Nanobody design review: a bacterial NifU N-terminal domain protein

A loop isoleucine, with a valine on one side and an acidic stretch on the other, marks this site on a bacterial NIF system FeS cluster assembly NifU N-terminal domain-containing protein. The loop runs from a strand into a helix, and the binder, a nanobody (VHH), reaches across all three. All structures and binding changes described here are computed predictions, and none is an experimental observation.

Target sequence: MNLEKSKKRIAKRVKMSRQGYPEITIEYFGKAAGCADGVSVKFCLEEGAEIQEQRFSSVIDAREDEAIQSAMVKIIERSEAMSVVQIEGVTAVG

Starting nanobody: QVQLVESGGGLVQTGDSLRLSCAASGRTDNIYIMGWFRQAPGKERELVAAIFPSSGSPYYADFAKGRFTISRDNAKNMLYLRMSSLKPEDTAVYYCAAFEYDLDGNPYSRREYWGQGTQVTVSS

Backbone model:
Amino acid sequence: MNLEKSKKRIAKRVKMSRQGYPEITIEYFGKAAGCADGVSVKFCLEEGAEIQEQRFSSVIDAREDEAIQSAMVKIIERSEAMSVVQIEGVTAVG
Amino acid sequence: QVQLVESGGGLVQTGDSLRLSCAASGRTDNIYIMGWFRQAPGKERELVAAIFPSSGSPYYADFAKGRFTISRDNAKNMLYLRMSSLKPEDTAVYYCAAFEYDLDGNPYSRREYWGQGTQVTVSS
Repeated sequence: MNLEKSKKRIAKRVKMSRQGYPEITIEYFGKAAGCADGVSVKFCLEEGAEIQEQRFSSVIDAREDEAIQSAMVKIIERSEAMSVVQIEGVTAVG
Repeated sequence: QVQLVESGGGLVQTGDSLRLSCAASGRTDNIYIMGWFRQAPGKERELVAAIFPSSGSPYYADFAKGRFTISRDNAKNMLYLRMSSLKPEDTAVYYCAAFEYDLDGNPYSRREYWGQGTQVTVSS
């Protein structure tokens, strides 16, 4: 799946997200707000359940990385998540 | 499994243009990103431009937008970087790189392939 199609699918799921479980949480990380070195995708099956986390690192910007965005679409679609939450911006690390 | 060989570097003057070439060989069917990186003395290696082999779409660092163009010739397994309006601050060793991702991993893993680099020196 190309980058723009993947970004649009994720954005649509975030926009159409309902409250509830299963829940996916997407968070981008980086040294600066202008570039995301990586992304965390957390999955929680039901309230109080153990969080399963998958992390990706990018050699460019994770938000512009076609392989990562495509992988995230697969995770979201396979999860049957009720809610998809994207934490805004790039969380500073280091 | 992937070998990368850069060429086309040299000494040029401010305002000049230069085209770098990278010949790729070996098993390239799993390469998701190819790109150019550069490293000036005393600085960390930084992205210049990348291209996604599947879509052909480019990605540029901010300093490269409007001055540099990345392109790929699939039939020849060649990656190019056309640099124009060169400045002394563009002086660096330029590396061709290719990245193979394992999308089924947890954590997500990747294999990196790098060329030996080609020197670009821009005099004032």

Numbering is sequential along each chain, with no antibody scheme applied. At the start, the nanobody's framework and CDR2 surround that isoleucine, target I60, while CDR2 also hydrogen-bonds to target E66. CDR3 spans target F56 in the strand, V59 in the loop and A67 in the helix, and CDR1 touches the last two. Each mutant is made from, and compared with, the best design so far, called the incumbent.

Mutant 1. The substitution is A to S at position 50 in CDR2, where the alanine just grazes target I60. The modelled interface deteriorates sharply, and the starting design remains the incumbent. No reliable pose emerges. A hydroxyl may be costly beside a hydrocarbon side chain that cannot hydrogen-bond to it, though so faint a contact hardly explains the size of the loss.

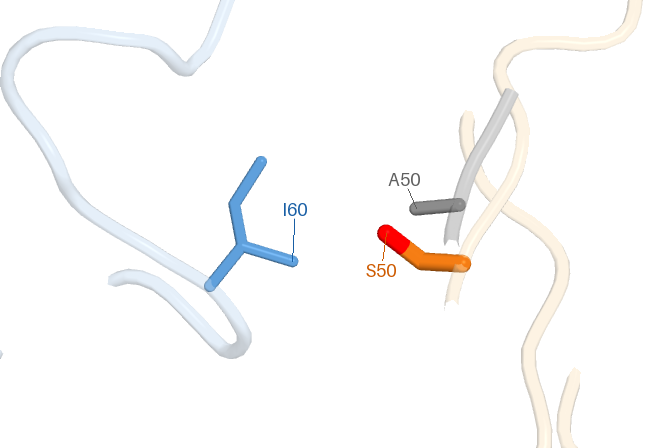
A to S at position 50 beside target I60, with the old side chain gray, the new one orange and target residues blue. Dashes in these pictures mark polar contacts in a single prediction; the text goes by what most predictions agree on, which may be fewer bonds.

Mutant 2. S to T at position 55 in CDR2 comes with Y to S at position 108 in CDR3. The serine hydrogen-bonds to target E66, and the tyrosine packs against target F56. Together they make the modelled interface deteriorate, and both are dropped. The pose is uncertain. Lost aromatic packing and a crowded hydrogen bond are both plausible causes, and this mutant cannot separate them.

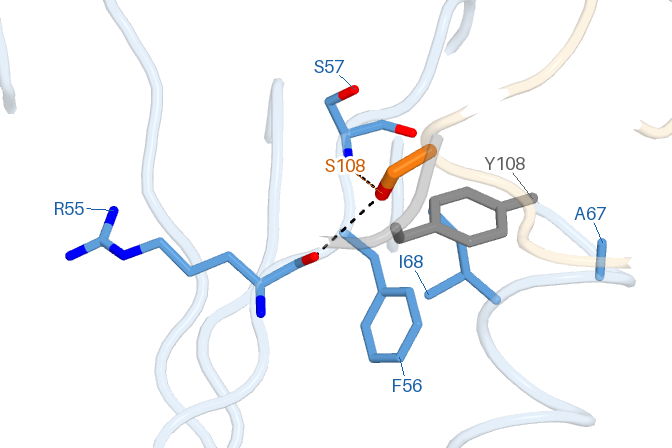
Y to S at position 108, with target R55, F56, S57, A67 and I68.

Mutant 3. This pairs S to D at position 54 in CDR2 with E to M at position 112 in CDR3. The serine hydrogen-bonds to target E66, while the glutamate has no steady contact. The modelled interface deteriorates badly, so the incumbent stands. There is no dependable pose to inspect. Repulsion between the new aspartate and target E66 is a reasonable guess, but the methionine may contribute.

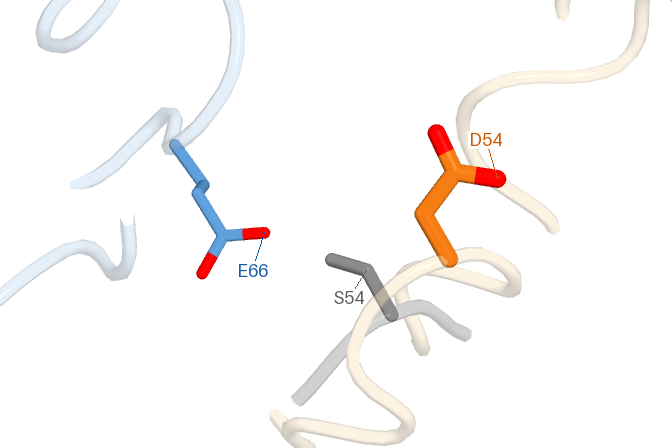
S to D at position 54, near target E66.

Mutant 4. In CDR3, F to I at position 99 replaces a ring that rests on target V59. The modelled interface improves, and this mutant becomes the incumbent. The isoleucine still packs against V59, while binder I33 moves from target V59 to I60 and binder P107 meets target F56. A smaller hydrophobic side chain may let its neighbours settle differently in this background.

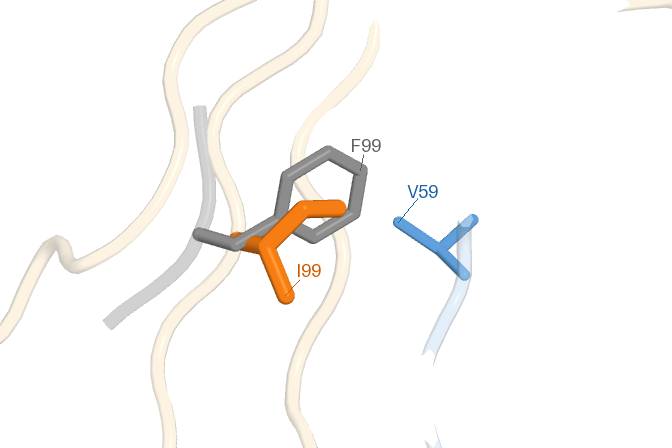
F to I at position 99, with target V59.

Mutant 5. F to H at position 52 alters the CDR2 ring that lies against target I60, D65 and E66. A steep deterioration of the modelled interface rules it out. The nanobody has no convincing pose. Histidine is aromatic but smaller and more polar, and probably covers this patch less well.

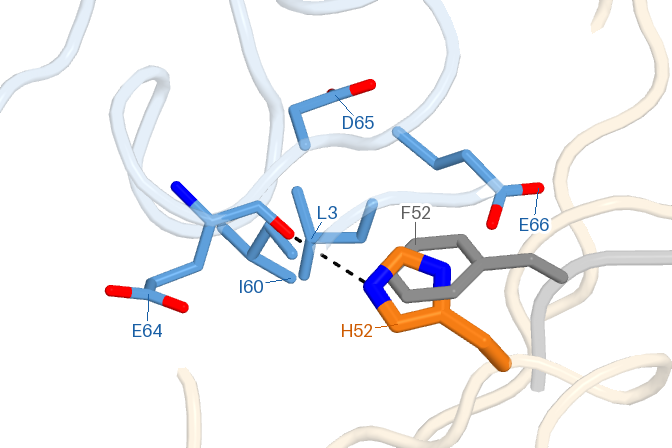
F to H at position 52, with target L3, I60, E64, D65 and E66.

Mutant 6. The substitution is N to R at position 106 in CDR3, where the incumbent's asparagine makes no lasting target contact. The modelled interface improves, and R106 is carried forward. The arginine only brushes target Q54. Binder Y108 and R110 gain hydrogen bonds to the backbone of target S57, and binder E112 packs against target V59. Meanwhile binder Y108 leaves target R55 and binder P107 leaves target F56. The benefit therefore seems indirect, arising from a resettling of CDR3 along the strand.

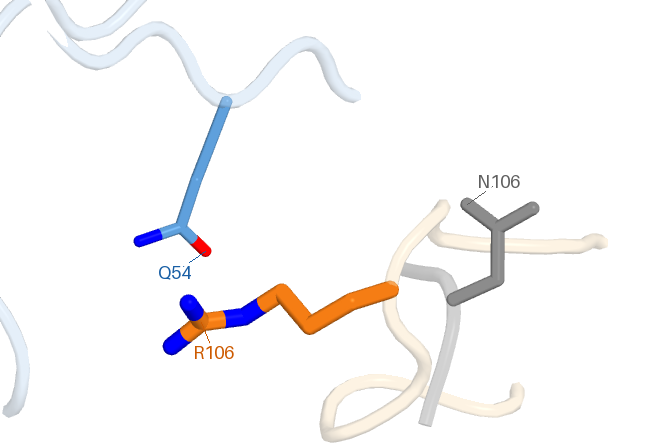
N to R at position 106 near target Q54, with the old binder laid onto the new pose.

Mutant 7. F to A at position 52 trims the side chain contacting target I60, D65 and E66 to a methyl group. The modelled interface deteriorates heavily, and the phenylalanine stays. No trustworthy pose is found. Alanine is nonpolar but presumably too short to fill the space left by the ring.

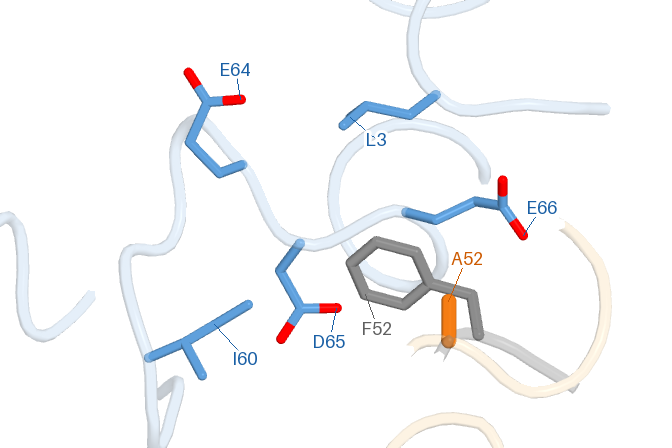
F to A at position 52, with target L3, I60, E64, D65 and E66.

Mutant 8. Y to W at position 108 enlarges a residue that packs against target F56 and hydrogen-bonds to the backbone of target S57. The result is a large deterioration of the modelled interface, leaving the incumbent in place. The pose shifts, with tryptophan lying against target V41, F43, Q54 and I75, and binder I33, L47 and F52 all leaving target I60. Its new hydrophobic contacts apparently cannot make up for those abandoned.

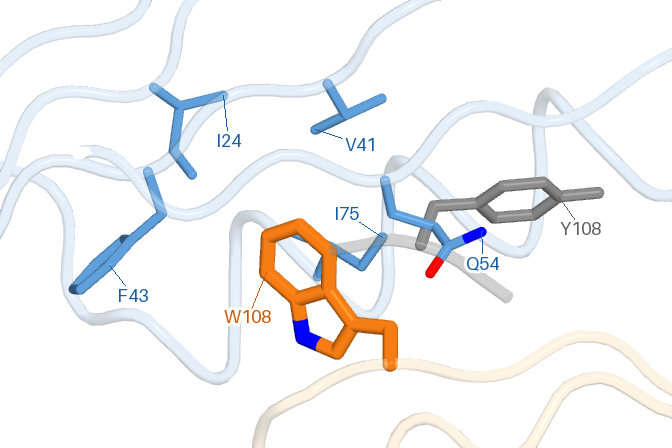
Y to W at position 108 with target I24, V41, F43, Q54 and I75, the old binder laid onto the new pose.

Mutant 9. Y to H at position 32 in CDR1 accompanies S to A at position 54 in CDR2. The tyrosine packs against target A67, and the serine by now only skims target E66. With this pair the modelled interface improves, and both join the incumbent. Histidine keeps the A67 contact and alanine still skims E66, while binder R110 loses its bond to the backbone of target S57. These contacts do not explain the gain, and neither substitution can be credited alone.

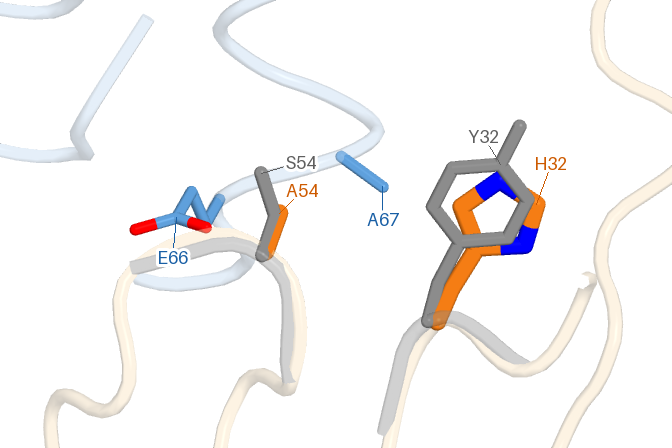
Y to H at position 32 and S to A at position 54, with target E66 and A67.

Mutant 10. Y to L at position 108 replaces the ring lying on target F56 and S57 and bonding to the S57 backbone. The modelled interface deteriorates, and tyrosine is retained. Leucine keeps only F56. Binder R110 regains its bond to the S57 backbone, but binder L103 loses target A71. Hydrophobicity alone appears unable to replace the tyrosine's shape and hydrogen bond.

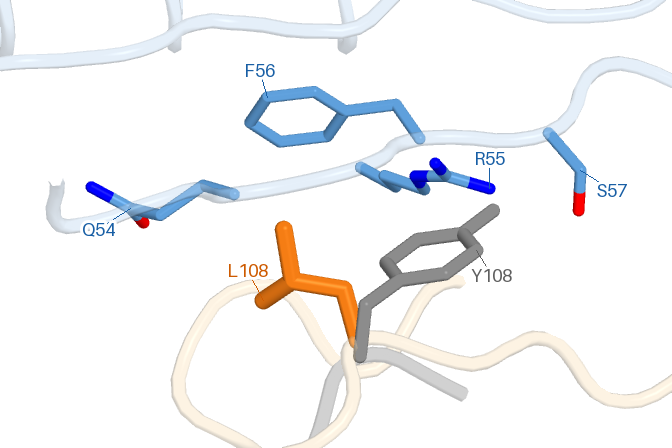
Y to L at position 108, with target Q54, R55, F56 and S57.

Mutant 11. F to I at position 52 puts a branched side chain where the ring meets target I60, D65 and E66. The incumbent holds, as the modelled interface deteriorates severely. Isoleucine reaches only E66, binder S55 loses its hydrogen bond to that residue, and binder Y101 parts from target I68. The flat ring may help position neighbouring contacts as well as making its own.

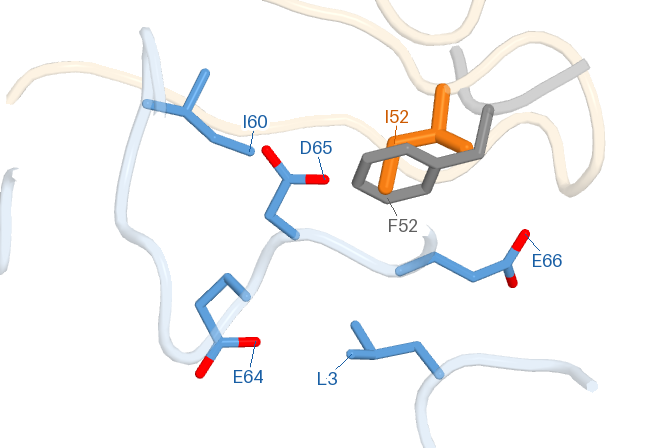
F to I at position 52, with target L3, I60, E64, D65 and E66.

Mutant 12. S to G at position 55 removes the CDR2 side chain that hydrogen-bonds to target E66. The modelled interface deteriorates greatly, and the serine is kept. Glycine scarcely touches E66, and binder F52 and Y108 lose target D65 and S57, respectively. A hydroxyl is a good partner for a carboxylate, so its loss probably matters, perhaps along with added loop flexibility.

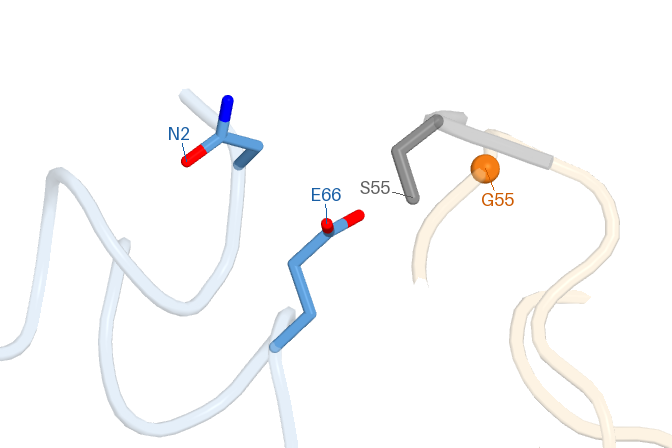
S to G at position 55, with target N2 and E66.

Mutant 13. Y to M at position 59 in CDR2 is combined with Y to W at position 108. The first tyrosine packs against target I60 and E64, and the second against target F56 and S57, with a bond to the S57 backbone. The modelled interface deteriorates, and neither is adopted. Methionine preserves the old contacts. Tryptophan stays on F56 and S57 and reaches target I68, but lacks the hydrogen bond, and binder L103 loses target F56, A67 and A71. The larger ring may displace that leucine, although the methionine's share is unknown.

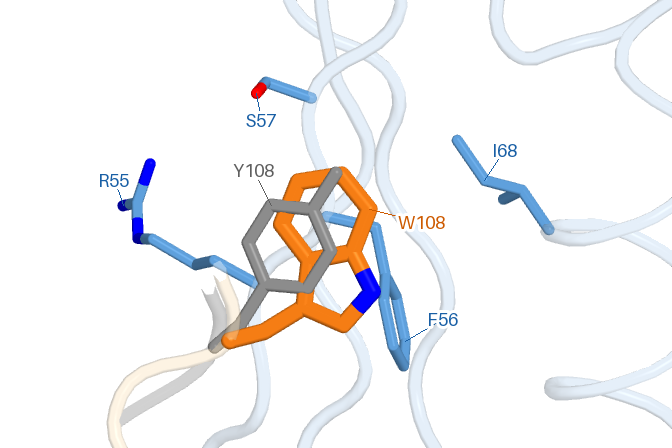
Y to W at position 108, with target R55, F56, S57 and I68.

Mutant 14. F to Y at position 52 adds a hydroxyl to the ring facing target I60, D65 and E66. Here the modelled interface deteriorates sharply, and the incumbent is unchanged. The pose cannot be assigned with confidence. The site may have no room or bonding partner for a polar group at the ring's tip.

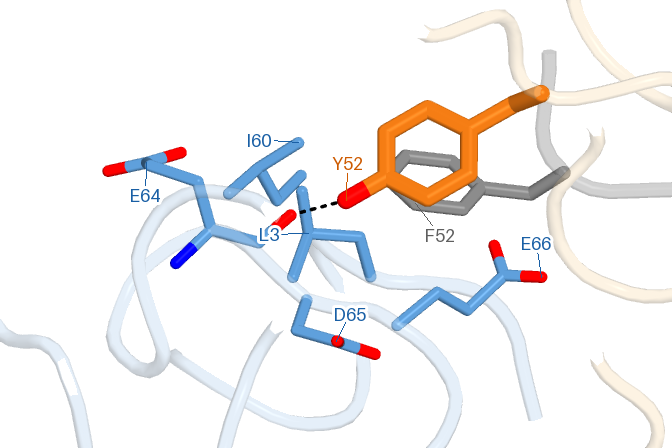
F to Y at position 52, with target L3, I60, E64, D65 and E66.

Mutant 15. F to P at position 52 exchanges the ring on target I60, D65 and E66 for one that constrains the backbone. The mutant is discarded after a major deterioration of the modelled interface. Proline holds no steady contact, and the bond from binder S55 to target E66 disappears. Lost coverage is the likely cause, possibly worsened by distortion of CDR2.

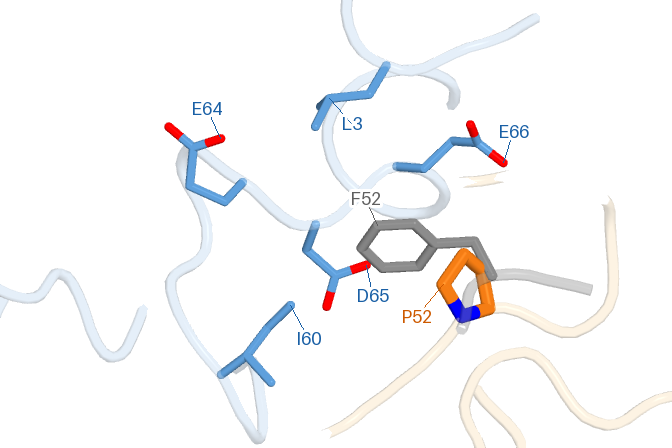
F to P at position 52, with target L3, I60, E64, D65 and E66.

Mutant 16. In CDR3, L to W at position 103 enlarges the side chain bridging target F56, A67 and A71. The modelled interface deteriorates by a wide margin, so leucine stays. Tryptophan touches the same residues, but binder I33 and Y59 lose target I60, and binder Y108 trades the target S57 backbone for a bond to target Q54. The added bulk may lever the nanobody away from its other contacts.

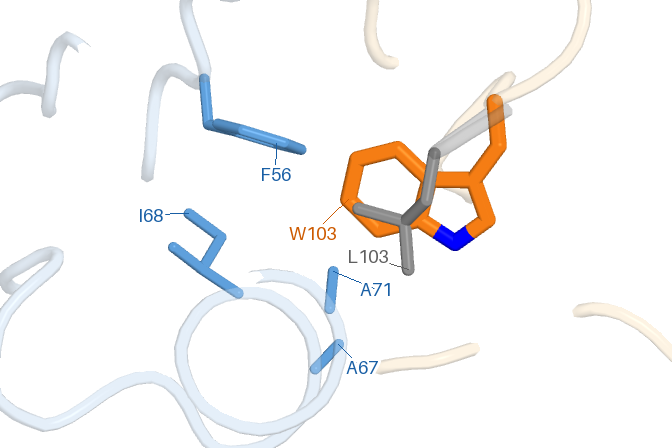
L to W at position 103, with target F56, A67, I68 and A71.

Mutant 17. I to F at position 99 restores the starting residue where isoleucine packs against target V59. The modelled interface is essentially unchanged, and the incumbent keeps I99. Phenylalanine also packs against V59, and binder I33 regains its contact there. The advantage of isoleucine in mutant 4 thus seems to depend on the surrounding sequence.

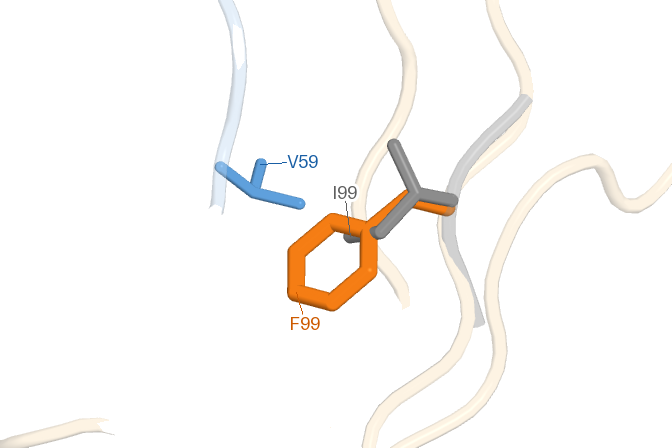
I to F at position 99, with target V59.

Mutant 18. Y to G at position 101 removes a CDR3 side chain. The tyrosine hydrogen-bonds to target D65 and the backbone of target V59, and packs against target D65, A67 and I68. The modelled interface deteriorates drastically, and Y101 remains. Glycine makes no steady contact and the pose shifts. Binder R110 gains a salt bridge to target D65, but binder Y59 leaves target I60 and binder L103 leaves target A67 and A71. The tyrosine probably anchors CDR3 where the target's loop meets its helix.

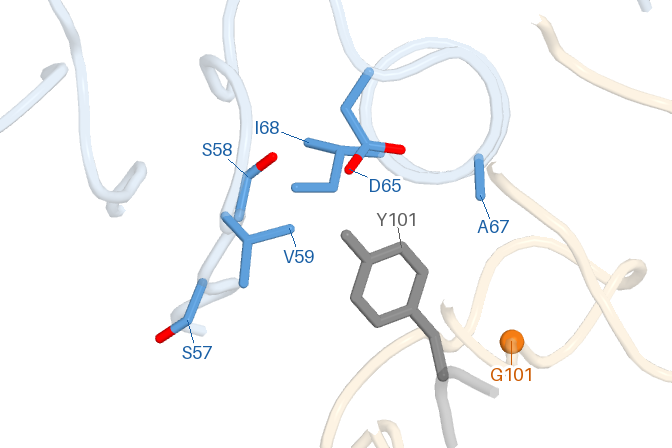
Y to G at position 101, with target S57, S58, V59, D65, A67 and I68.

Mutant 19. F to V at position 52 is paired with L to S at position 103. The phenylalanine covers target I60, D65 and E66, and the leucine covers target F56, A67 and A71. The modelled interface deteriorates steeply, and both are rejected. Neither new residue keeps a steady contact, and binder S55, Y59 and Y101 lose target E66, E64 and I68, respectively. Both side chains are probably too short, but their effects cannot be separated.

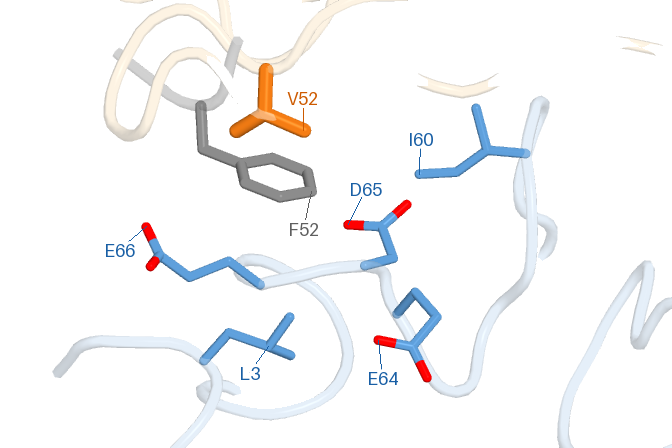
F to V at position 52, with target L3, I60, E64, D65 and E66.

The best design overall is mutant 9, which carries Y to H at position 32, S to A at position 54, F to I at position 99 and N to R at position 106. Its modelled interface is confidently placed and greatly improved over the start.

Final nanobody: QVQLVESGGGLVQTGDSLRLSCAASGRTDNIHIMGWFRQAPGKERELVAAIFPASGSPYYADFAKGRFTISRDNAKNMLYLRMSSLKPEDTAVYYCAAIEYDLDGRPYSRREYWGQGTQVTVSS

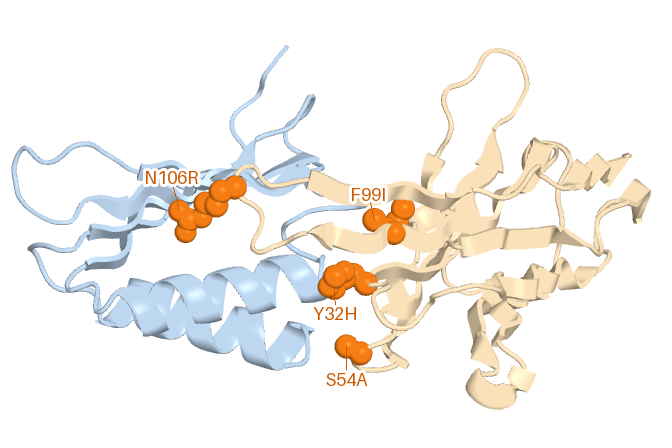
The final complex, with the target pale blue, the binder pale orange and side chains that differ from the start as orange spheres.

For this target, the predictions favor close-fitting hydrophobic packing with well-placed hydroxyls. Around target I60, they favor binder I33, L47 and Y59, alanine over serine at position 50, and above all phenylalanine at 52, where every replacement tried fares much worse. The acidic stretch is best met by serine at binder position 55, bonding to target E66, and tyrosine at 101, bonding to target D65 while packing against the helix. Along the strand, the predictions favor tyrosine at binder position 108 for target F56 and S57, with leucine at 103 bridging to the helix.

There is more latitude at binder position 99, where either isoleucine or phenylalanine covers target V59 in the final background. Arginine at binder position 106 is favored despite little direct contact, and binder H32 and A54 are supported only as a pair. The predictions argue against tryptophan at binder positions 103 or 108, glycine at 55 or 101 and, more tentatively, an acidic side chain facing target E66.